The target is a DUF3990 domain-containing protein from Eubacteriales, possibly a single domain of it: MTKEDVLEKALRSYSAYYDVNRETPEAPFAAEAVFHSHSSTYFLTKSATIGEAESNEYVFFALADRLDEENFQRLDSLAWEKGLNRVTPHANHRNTDVSLIIIASSVTEEAERMVRTRSHYKNYRFSLQGFSHYHLIVLDLSREKVTCNRQGRSMRKIFSKIFTLQEKERKK

The starting design is a 63-residue minibinder: MDEFEKFMNKFLNFLDEIAKFLEKKSGDDEKVKRVIAFLNMLKRMIQYLLREHRYKQMAKKVN

In silico complex, binder last:
Amino acid sequence: MTKEDVLEKALRSYSAYYDVNRETPEAPFAAEAVFHSHSSTYFLTKSATIGEAESNEYVFFALADRLDEENFQRLDSLAWEKGLNRVTPHANHRNTDVSLIIIASSVTEEAERMVRTRSHYKNYRFSLQGFSHYHLIVLDLSREKVTCNRQGRSMRKIFSKIFTLQEKERKK
Amino acid sequence: MDEFEKFMNKFLNFLDEIAKFLEKKSGDDEKVKRVIAFLNMLKRMIQYLLREHRYKQMAKKVN
Repeated sequence: MTKEDVLEKALRSYSAYYDVNRETPEAPFAAEAVFHSHSSTYFLTKSATIGEAESNEYVFFALADRLDEENFQRLDSLAWEKGLNRVTPHANHRNTDVSLIIIASSVTEEAERMVRTRSHYKNYRFSLQGFSHYHLIVLDLSREKVTCNRQGRSMRKIFSKIFTLQEKERKK
Repeated sequence: MDEFEKFMNKFLNFLDEIAKFLEKKSGDDEKVKRVIAFLNMLKRMIQYLLREHRYKQMAKKVN
């Protein structure tokens, strides 16, 4: 299964909750996905909606033939920077997270170690206007292996299942 | 939005309202600041649960 085939399967899963952009992603990314959630409060202040709590996630998908320390560092920095540039902090902003998903034909041991320990975080006005967390996951197609940072563990099951289903189809 | 997501978002909004009320009434009190910090921690745990739930639903649709 190619990097592009895995990307297609991933984007299909993301489309259930995310707006997927495959046509005009920012270079060098192969695709992007965006999640927006707004929640209205009608409790004691309510003849009208006056506060909508906002949670967002910006997801960047990258393809690599061989992920090494150097190109991982570049993708990591770009995803975090570009995701943060999209944040508009305000009083009802709860959080905006940034996710980087790298689908690689192979991954070096050094890059894999960096992925497991990579962390980014930002507070907006001492969290009064929310925060941004960083979710990172890397797929190594040569080993059918998923590696993520601590915050990226939520994404693991989707990508592990893509590998499991791929293995089943090969044996048919 | 399913029932779990609706419930947890309501709970999150309720915690937001408590924290805002306490900050407005007694925001300078050190004991109140600690309660607000606890509420913020609880909100972050709920946001984590909502994200975990979302990704579990997405994984069910992988085929």

The site spans helical target residues around Tyr14, Tyr17, Ser154 and Ile158, strand residues including Glu57, Phe131, His133 and His135, and loops bearing Tyr18, Arg94 and Ser127. The binder's first helix lies against target Arg94, while its second runs from target Phe131 toward Ile158. All structures and outcomes here come from computation, not measurement. Each mutant is compared with the baseline, the best design up to that point.

## Mutant 1: Y55M and V62N

For the Y55M/V62N mutant, predicted binding is worse. Binder Tyr55, in the second helix, hydrogen-bonds to target Tyr14, Tyr18 and Glu57. Methionine still packs against target Met155 and Ile158 but cannot supply the hydroxyl. In the binder's terminal loop, Asn62 trades valine's packing for hydrogen bonds to target Ser13 and the Ile158 backbone. Either change could be responsible, and neither is kept.

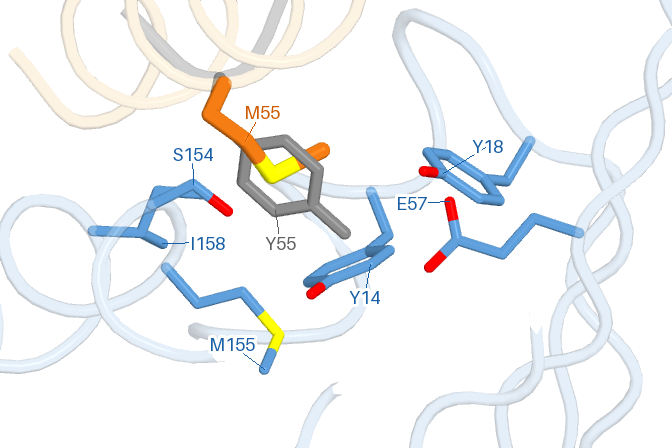
Y55M is shown with the old side chain in gray, the new one in orange, and target residues including Tyr14, Tyr18 and Glu57 in blue. Throughout, dashed lines are the polar contacts of just the one model drawn; some don't hold up in repeat predictions, and the text doesn't count them.

## Mutant 2: R54H and M58G

Engineered into the baseline, R54H and M58G are predicted to loosen binding greatly. Binder Arg54 forms a salt bridge with target Glu57 and a hydrogen bond to Tyr18, while binder Met58 rests against target Tyr14, Tyr17, Tyr18 and Ile158. The mutant cannot be placed reliably, so its contacts are unknown. Shortening both side chains plausibly strips this aromatic patch of its partners. The baseline stands.

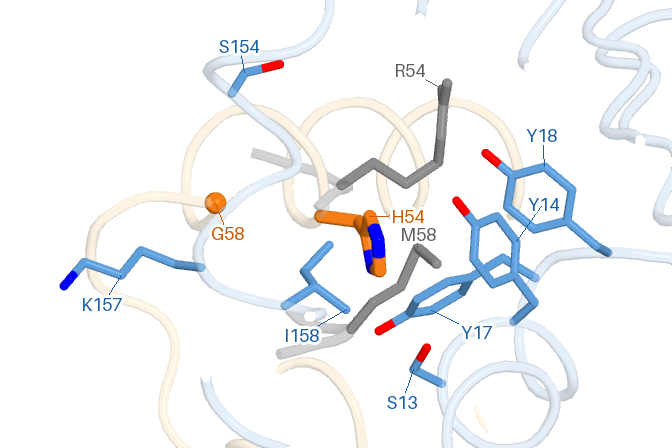
R54H and M58G are shown near target Tyr14, Tyr17, Tyr18 and Ile158.

## Mutant 3: R44E and Q47V

In the R44E/Q47V mutant, predicted recognition of the target is better. Binder Glu44 replaces arginine's hydrogen bond to target Ser127 with bonds to Tyr121 and His133, both suitable donors for a carboxylate. A helical turn away, binder Val47 gives up glutamine's bond to target Asn95 and packs against Arg94 and Phe131. Their separate contributions are unresolved, and both enter the baseline.

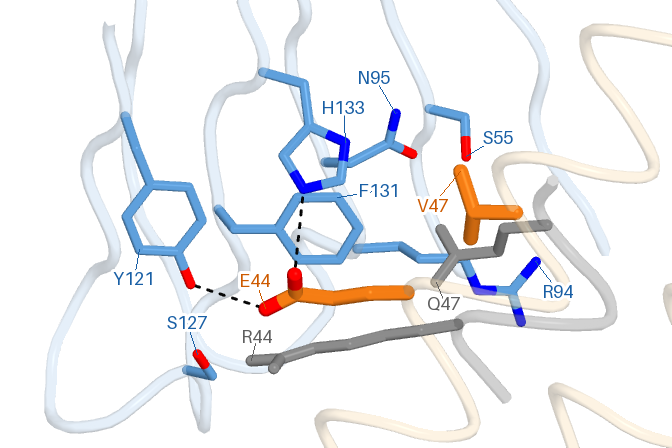
R44E and Q47V are shown with target Arg94, Tyr121, Phe131 and His133.

## Mutant 4: E23G and M58F

Mutant E23G/M58F is modelled as a weaker binder. Glycine in the first helix loses Glu23's contact with target Leu128. Binder Phe58 reaches the same residues as methionine, but neighboring Arg54 loses target Tyr17 and Tyr55 loses target Tyr14. The rigid ring may crowd this patch, although glycine could also contribute. Both substitutions are dropped.

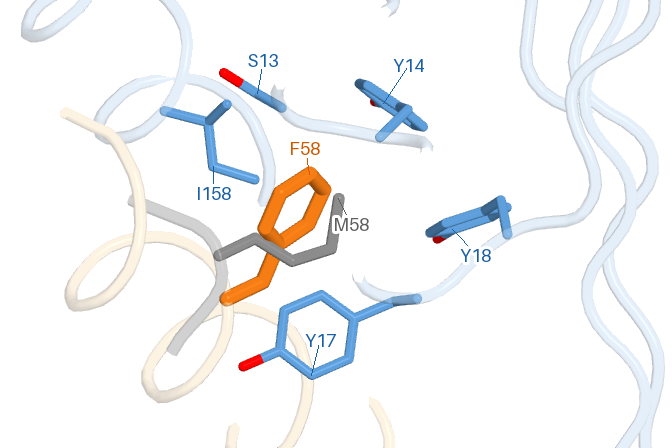
M58F is shown among target Tyr14, Tyr17, Tyr18 and Ile158.

## Mutant 5: L12Y and Y55A

With L12Y and Y55A, the computed interface is weaker. Binder Tyr12, in the first helix, lies against target Arg94 as leucine does. Binder Ala55 loses tyrosine's hydrogen bonds and retains only target Met155 as a packing partner. The vacated space is the likelier cause, and the baseline is unchanged.

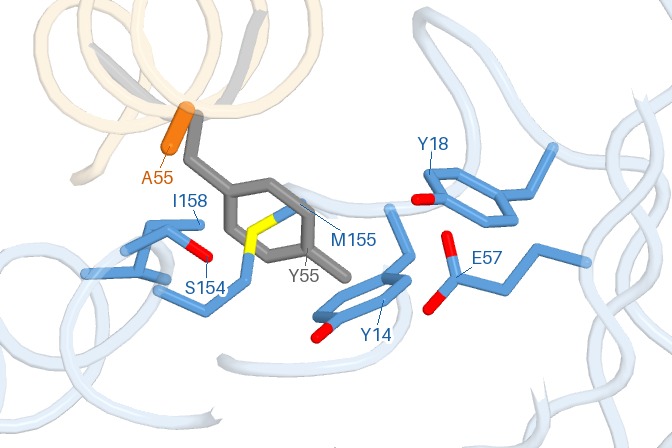
Y55A is shown with target Tyr14, Tyr18, Glu57 and Met155.

## Mutant 6: K10G and L12F

Introducing K10G and L12F is predicted to preserve binding. Binder position 10 has no stable target contact as lysine or glycine, and Phe12 takes over leucine's packing on target Arg94. The salt bridge from binder Asp16 to target Arg94 disappears without evident cost. Neither substitution is adopted.

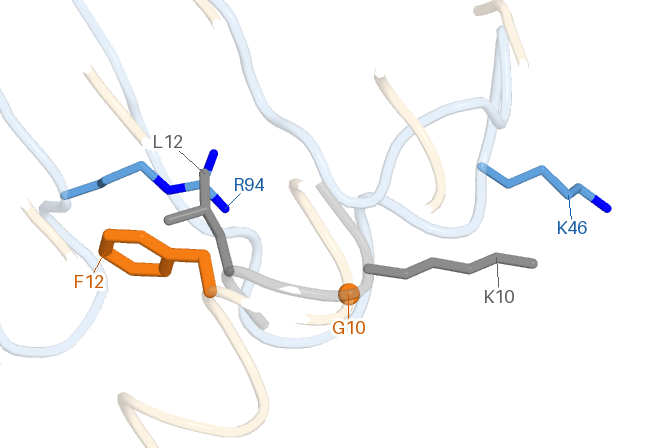
L12F and K10G are shown with target Lys46 and Arg94.

## Mutant 7: K43H and Y55N

In the K43H/Y55N mutant, modelled recognition is far poorer. Binder Lys43 only grazes target Ser127, whereas His43 packs on target Arg94. Binder Asn55 hydrogen-bonds to target Ser154 but no longer reaches Tyr14, Tyr18, Glu57 or Met155. A short polar side chain probably suits this partly hydrophobic pocket badly, though His43 may share the cost. The pair is discarded.

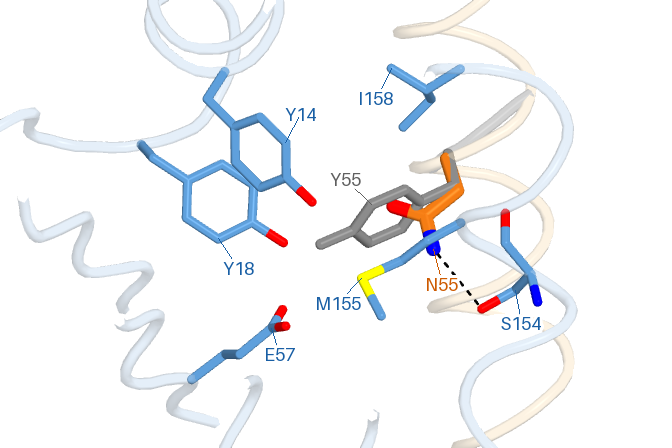
Y55N is shown with target Tyr14, Glu57, Ser154 and Ile158.

## Mutant 8: L12A and R51L

Mutant L12A/R51L is predicted to be an improved binder. Binder Ala12 retains only marginal contact with target Arg94. Midway along the second helix, Leu51 keeps arginine's packing on target His135 but loses its salt bridge to Glu57 and all its hydrogen bonds. These losses do not explain the gain, although binder Lys43 and Glu44 acquire hydrogen bonds to target Ser127. Both substitutions are carried forward.

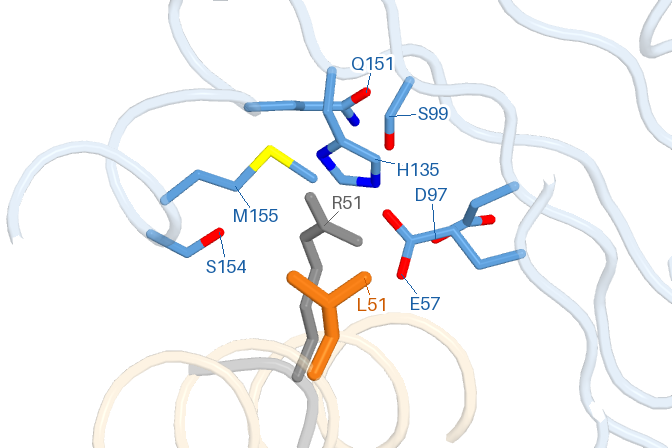
R51L is shown with target Glu57, Ser99, His135 and Ser154.

## Mutant 9: Y48W and K61D

For Y48W/K61D, predicted binding is essentially unchanged. Binder Tyr48 packs on target His135 and Gln151 and bonds to the Gln151 backbone, while tryptophan instead hydrogen-bonds to target Ser154. Near the end of the second helix, Asp61 loses lysine's faint contact with target Ala16 and Tyr17. Both positions appear permissive, and the baseline remains.

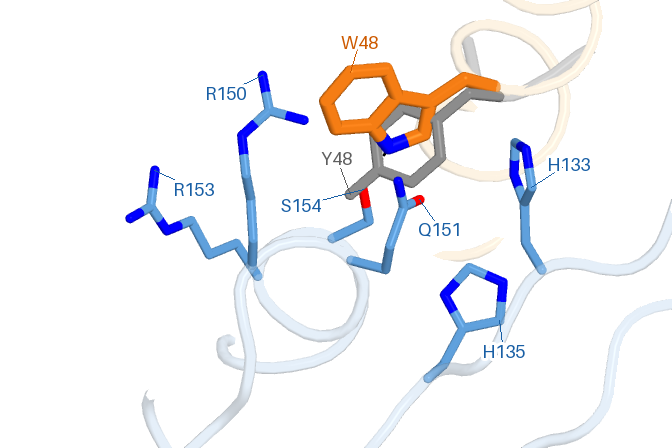
Y48W is shown with target His135, Gln151 and Ser154.

## Mutant 10: V47N and L51W

Placed in the baseline, V47N and L51W leave expected binding about the same. Binder Asn47 keeps valine's packing on target Arg94 and Phe131 but loses Asn95. Binder Trp51 adds hydrogen bonds to target Glu57 and His135 and packs more widely, while binder Tyr48 loses target His135. Gains and losses may cancel, and neither substitution is retained.

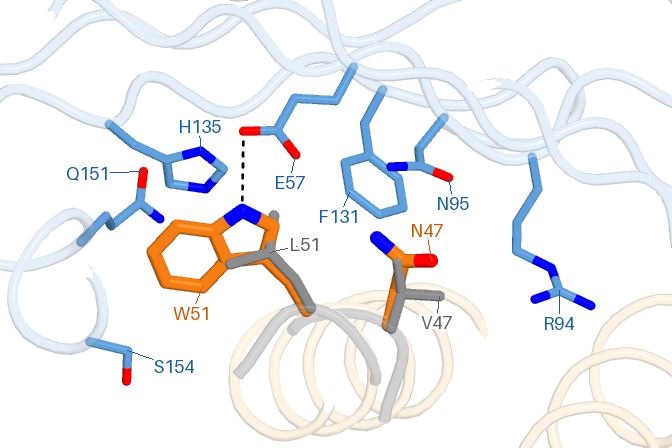
L51W and V47N are shown with target Glu57, Arg94, Phe131 and His135.

## Mutant 11: Y48E and V62Q

In the Y48E/V62Q mutant, computed recognition is intact. Binder Glu48 exchanges tyrosine's contacts for a hydrogen bond to target His133. Binder Gln62 keeps valine's packing on target Ile158 and Lys161, loses Ile162 and Leu165, and bonds to Ser13 and the Ile158 backbone. Polar contacts apparently can replace some packing here. The baseline is kept.

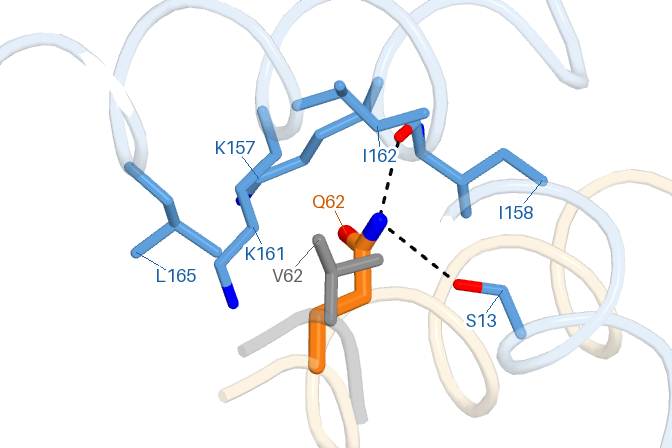
V62Q is shown with target Ser13, Ile158, Lys161 and Leu165.

## Mutant 12: Y48E and Y55F

Mutant Y48E/Y55F behaves in the prediction as a compromised binder. Binder Glu48 now forms a salt bridge with target Arg150. Binder Phe55 still packs on target Tyr14, Met155 and Ile158, but the hydrogen bonds to Tyr14, Tyr18 and Glu57 are gone. Because mutant 11 tolerates Y48E on the same baseline, the missing hydroxyl is the probable cause. The pair is not adopted.

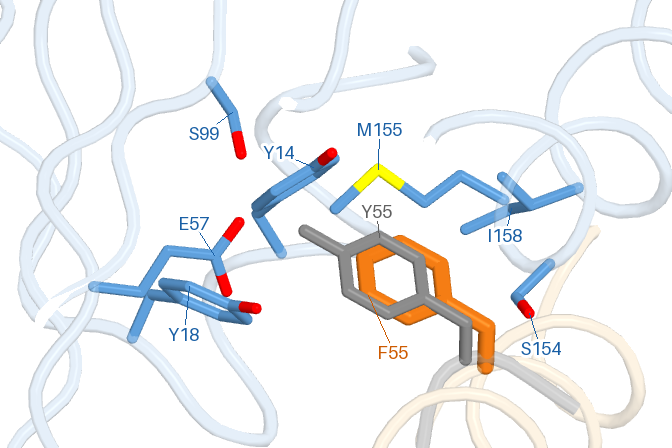
Y55F is shown with target Tyr14, Tyr18, Glu57 and Ile158.

## Mutant 13: N13D and K61D

With N13D and K61D, the interface is predicted to bind no differently. In the binder's first helix, Asp13 keeps asparagine's contacts with target Ser39 and Thr41 and turns its hydrogen bond to Arg94 into a salt bridge. Binder Asp61 again makes no lasting contact. The new charge pair brings no evident advantage, so the baseline stands.

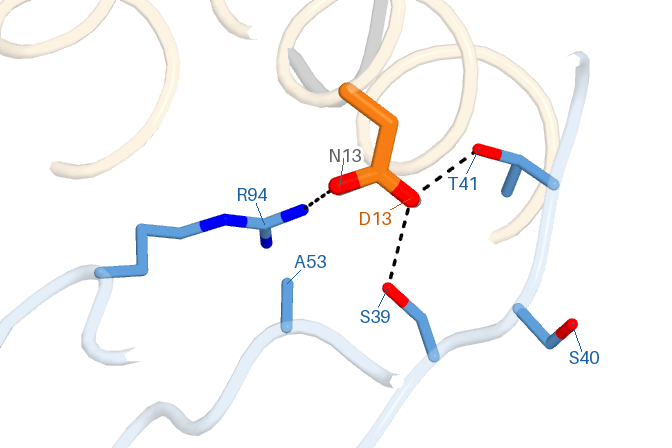
N13D is shown with target Ser39, Thr41 and Arg94.

## Mutant 14: N13S and N40S

Together, N13S and N40S are expected to maintain binding. Binder Ser13 hydrogen-bonds to target Thr41 and Arg94, where asparagine bonds to Ser39 and Arg94. In the second helix, Ser40 loses asparagine's bond to the target Phe126 backbone and only brushes Ser127. Small polar residues seem sufficient at both positions, but neither is carried forward.

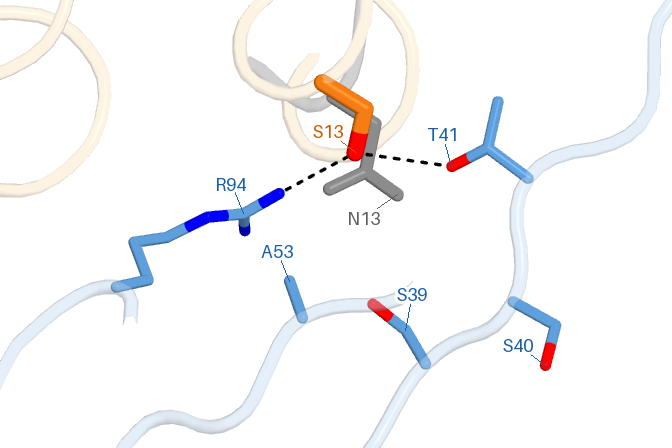
N13S is shown with target Ser39, Thr41 and Arg94.

## Mutant 15: E44M and K61Y

In the E44M/K61Y mutant, predicted recognition is comparable to the baseline's. Binder Met44 loses glutamate's hydrogen bonds but still packs on target Tyr121 and Phe131, and binder Tyr61 gains packing on target Ala16. Packing may therefore suffice at position 44, unless Tyr61 offsets a loss. The baseline is unchanged.

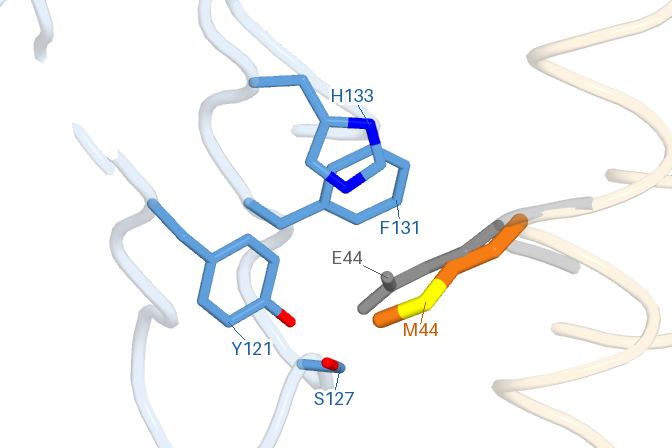
E44M is shown with target Tyr121, Phe131 and His133.

## Mutant 16: E23Y and L51H

Mutant E23Y/L51H is modelled as a stronger binder. Binder Tyr23 packs on target Leu128, as glutamate does, but offers it an aromatic surface. Binder His51 keeps leucine's contact with target His135, adds Met155, and hydrogen-bonds to Glu57 and Ser154. A compact polar ring plausibly suits this mixed surface, though its effect is not separated from that of Tyr23. Both join the baseline.

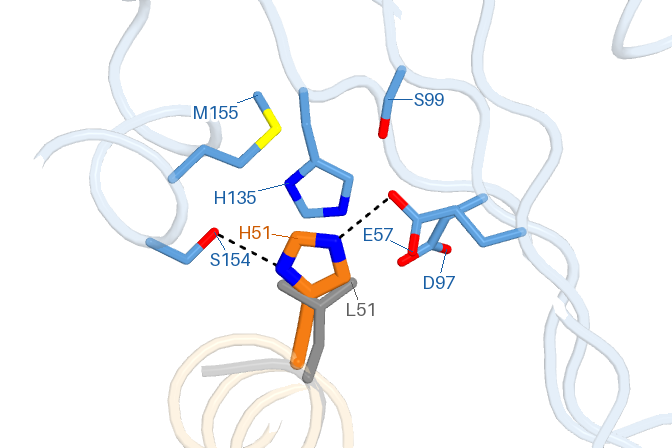
L51H is shown with target Glu57, His135, Ser154 and Met155.

## Mutant 17: Y55M and K56D

For Y55M/K56D, computed binding is about equal to the baseline's. Binder Met55 loses tyrosine's hydrogen bonds to target Tyr14 and Glu57 while packing on Tyr18, Ser154, Met155 and Ile158. Binder Asp56 forms a salt bridge with target Lys157, where lysine has no stable contact. That bridge, or binder His51's bond to target Glu57, may offset the lost hydroxyl; the different partner substitution and baseline prevent a clean comparison with mutant 1. Neither substitution is kept.

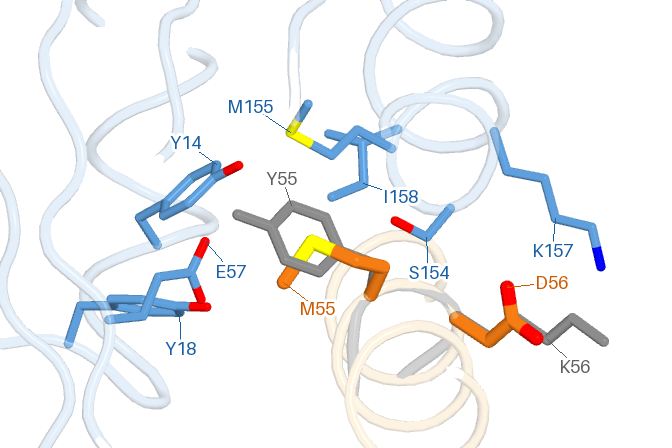
Y55M and K56D are shown with target Tyr14, Glu57, Lys157 and Ile158.

## Final design

The best design is mutant 16, which differs from the start by L12A, E23Y, R44E, Q47V and R51H. It is predicted to bind far better than the starting design, with a confidently modelled interface.

Its sequence is: MDEFEKFMNKFANFLDEIAKFLYKKSGDDEKVKRVIAFLNMLKEMIVYLLHEHRYKQMAKKVN

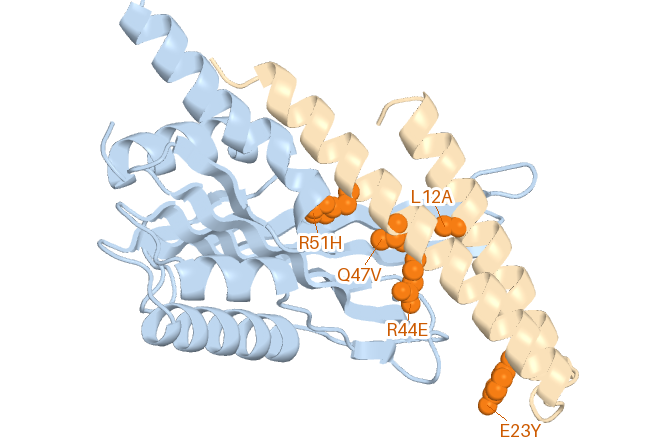
The whole final complex is shown with the target in pale blue, the binder in pale orange, and side chains that differ from the start as orange spheres.

## What the predictions favor

The predictions favor an interface carried by the binder's second helix, especially positions 54, 55 and 58, against the target's Tyr14, Tyr17, Tyr18, Glu57 and Ile158. Position 55 favors tyrosine, which combines bulk with a hydrogen-bonding hydroxyl; methionine matches it only alongside Asp56 in the final baseline. Arg54 and the flexible, hydrophobic Met58 are best retained, although neither is tested alone.

At binder position 51, the best design uses histidine to pack on target His135 and bond to Glu57, and a positive charge appears unnecessary. Positions 44 and 47 favor side chains that pack around target Phe131, with glutamate and valine preferred as a pair to arginine and glutamine, and methionine or asparagine, respectively, tolerated. Tyrosine at 23 covers target Leu128, and a small polar residue at 13 engages target Arg94. Binder positions 12, 48 and 61 accept varied chemistry.

The predictions argue against alanine, asparagine or phenylalanine at binder position 55 and against glycine or phenylalanine at 58, with the caution that each is tested alongside another substitution. Extra hydrogen bonds or salt bridges do not by themselves ensure better predicted binding.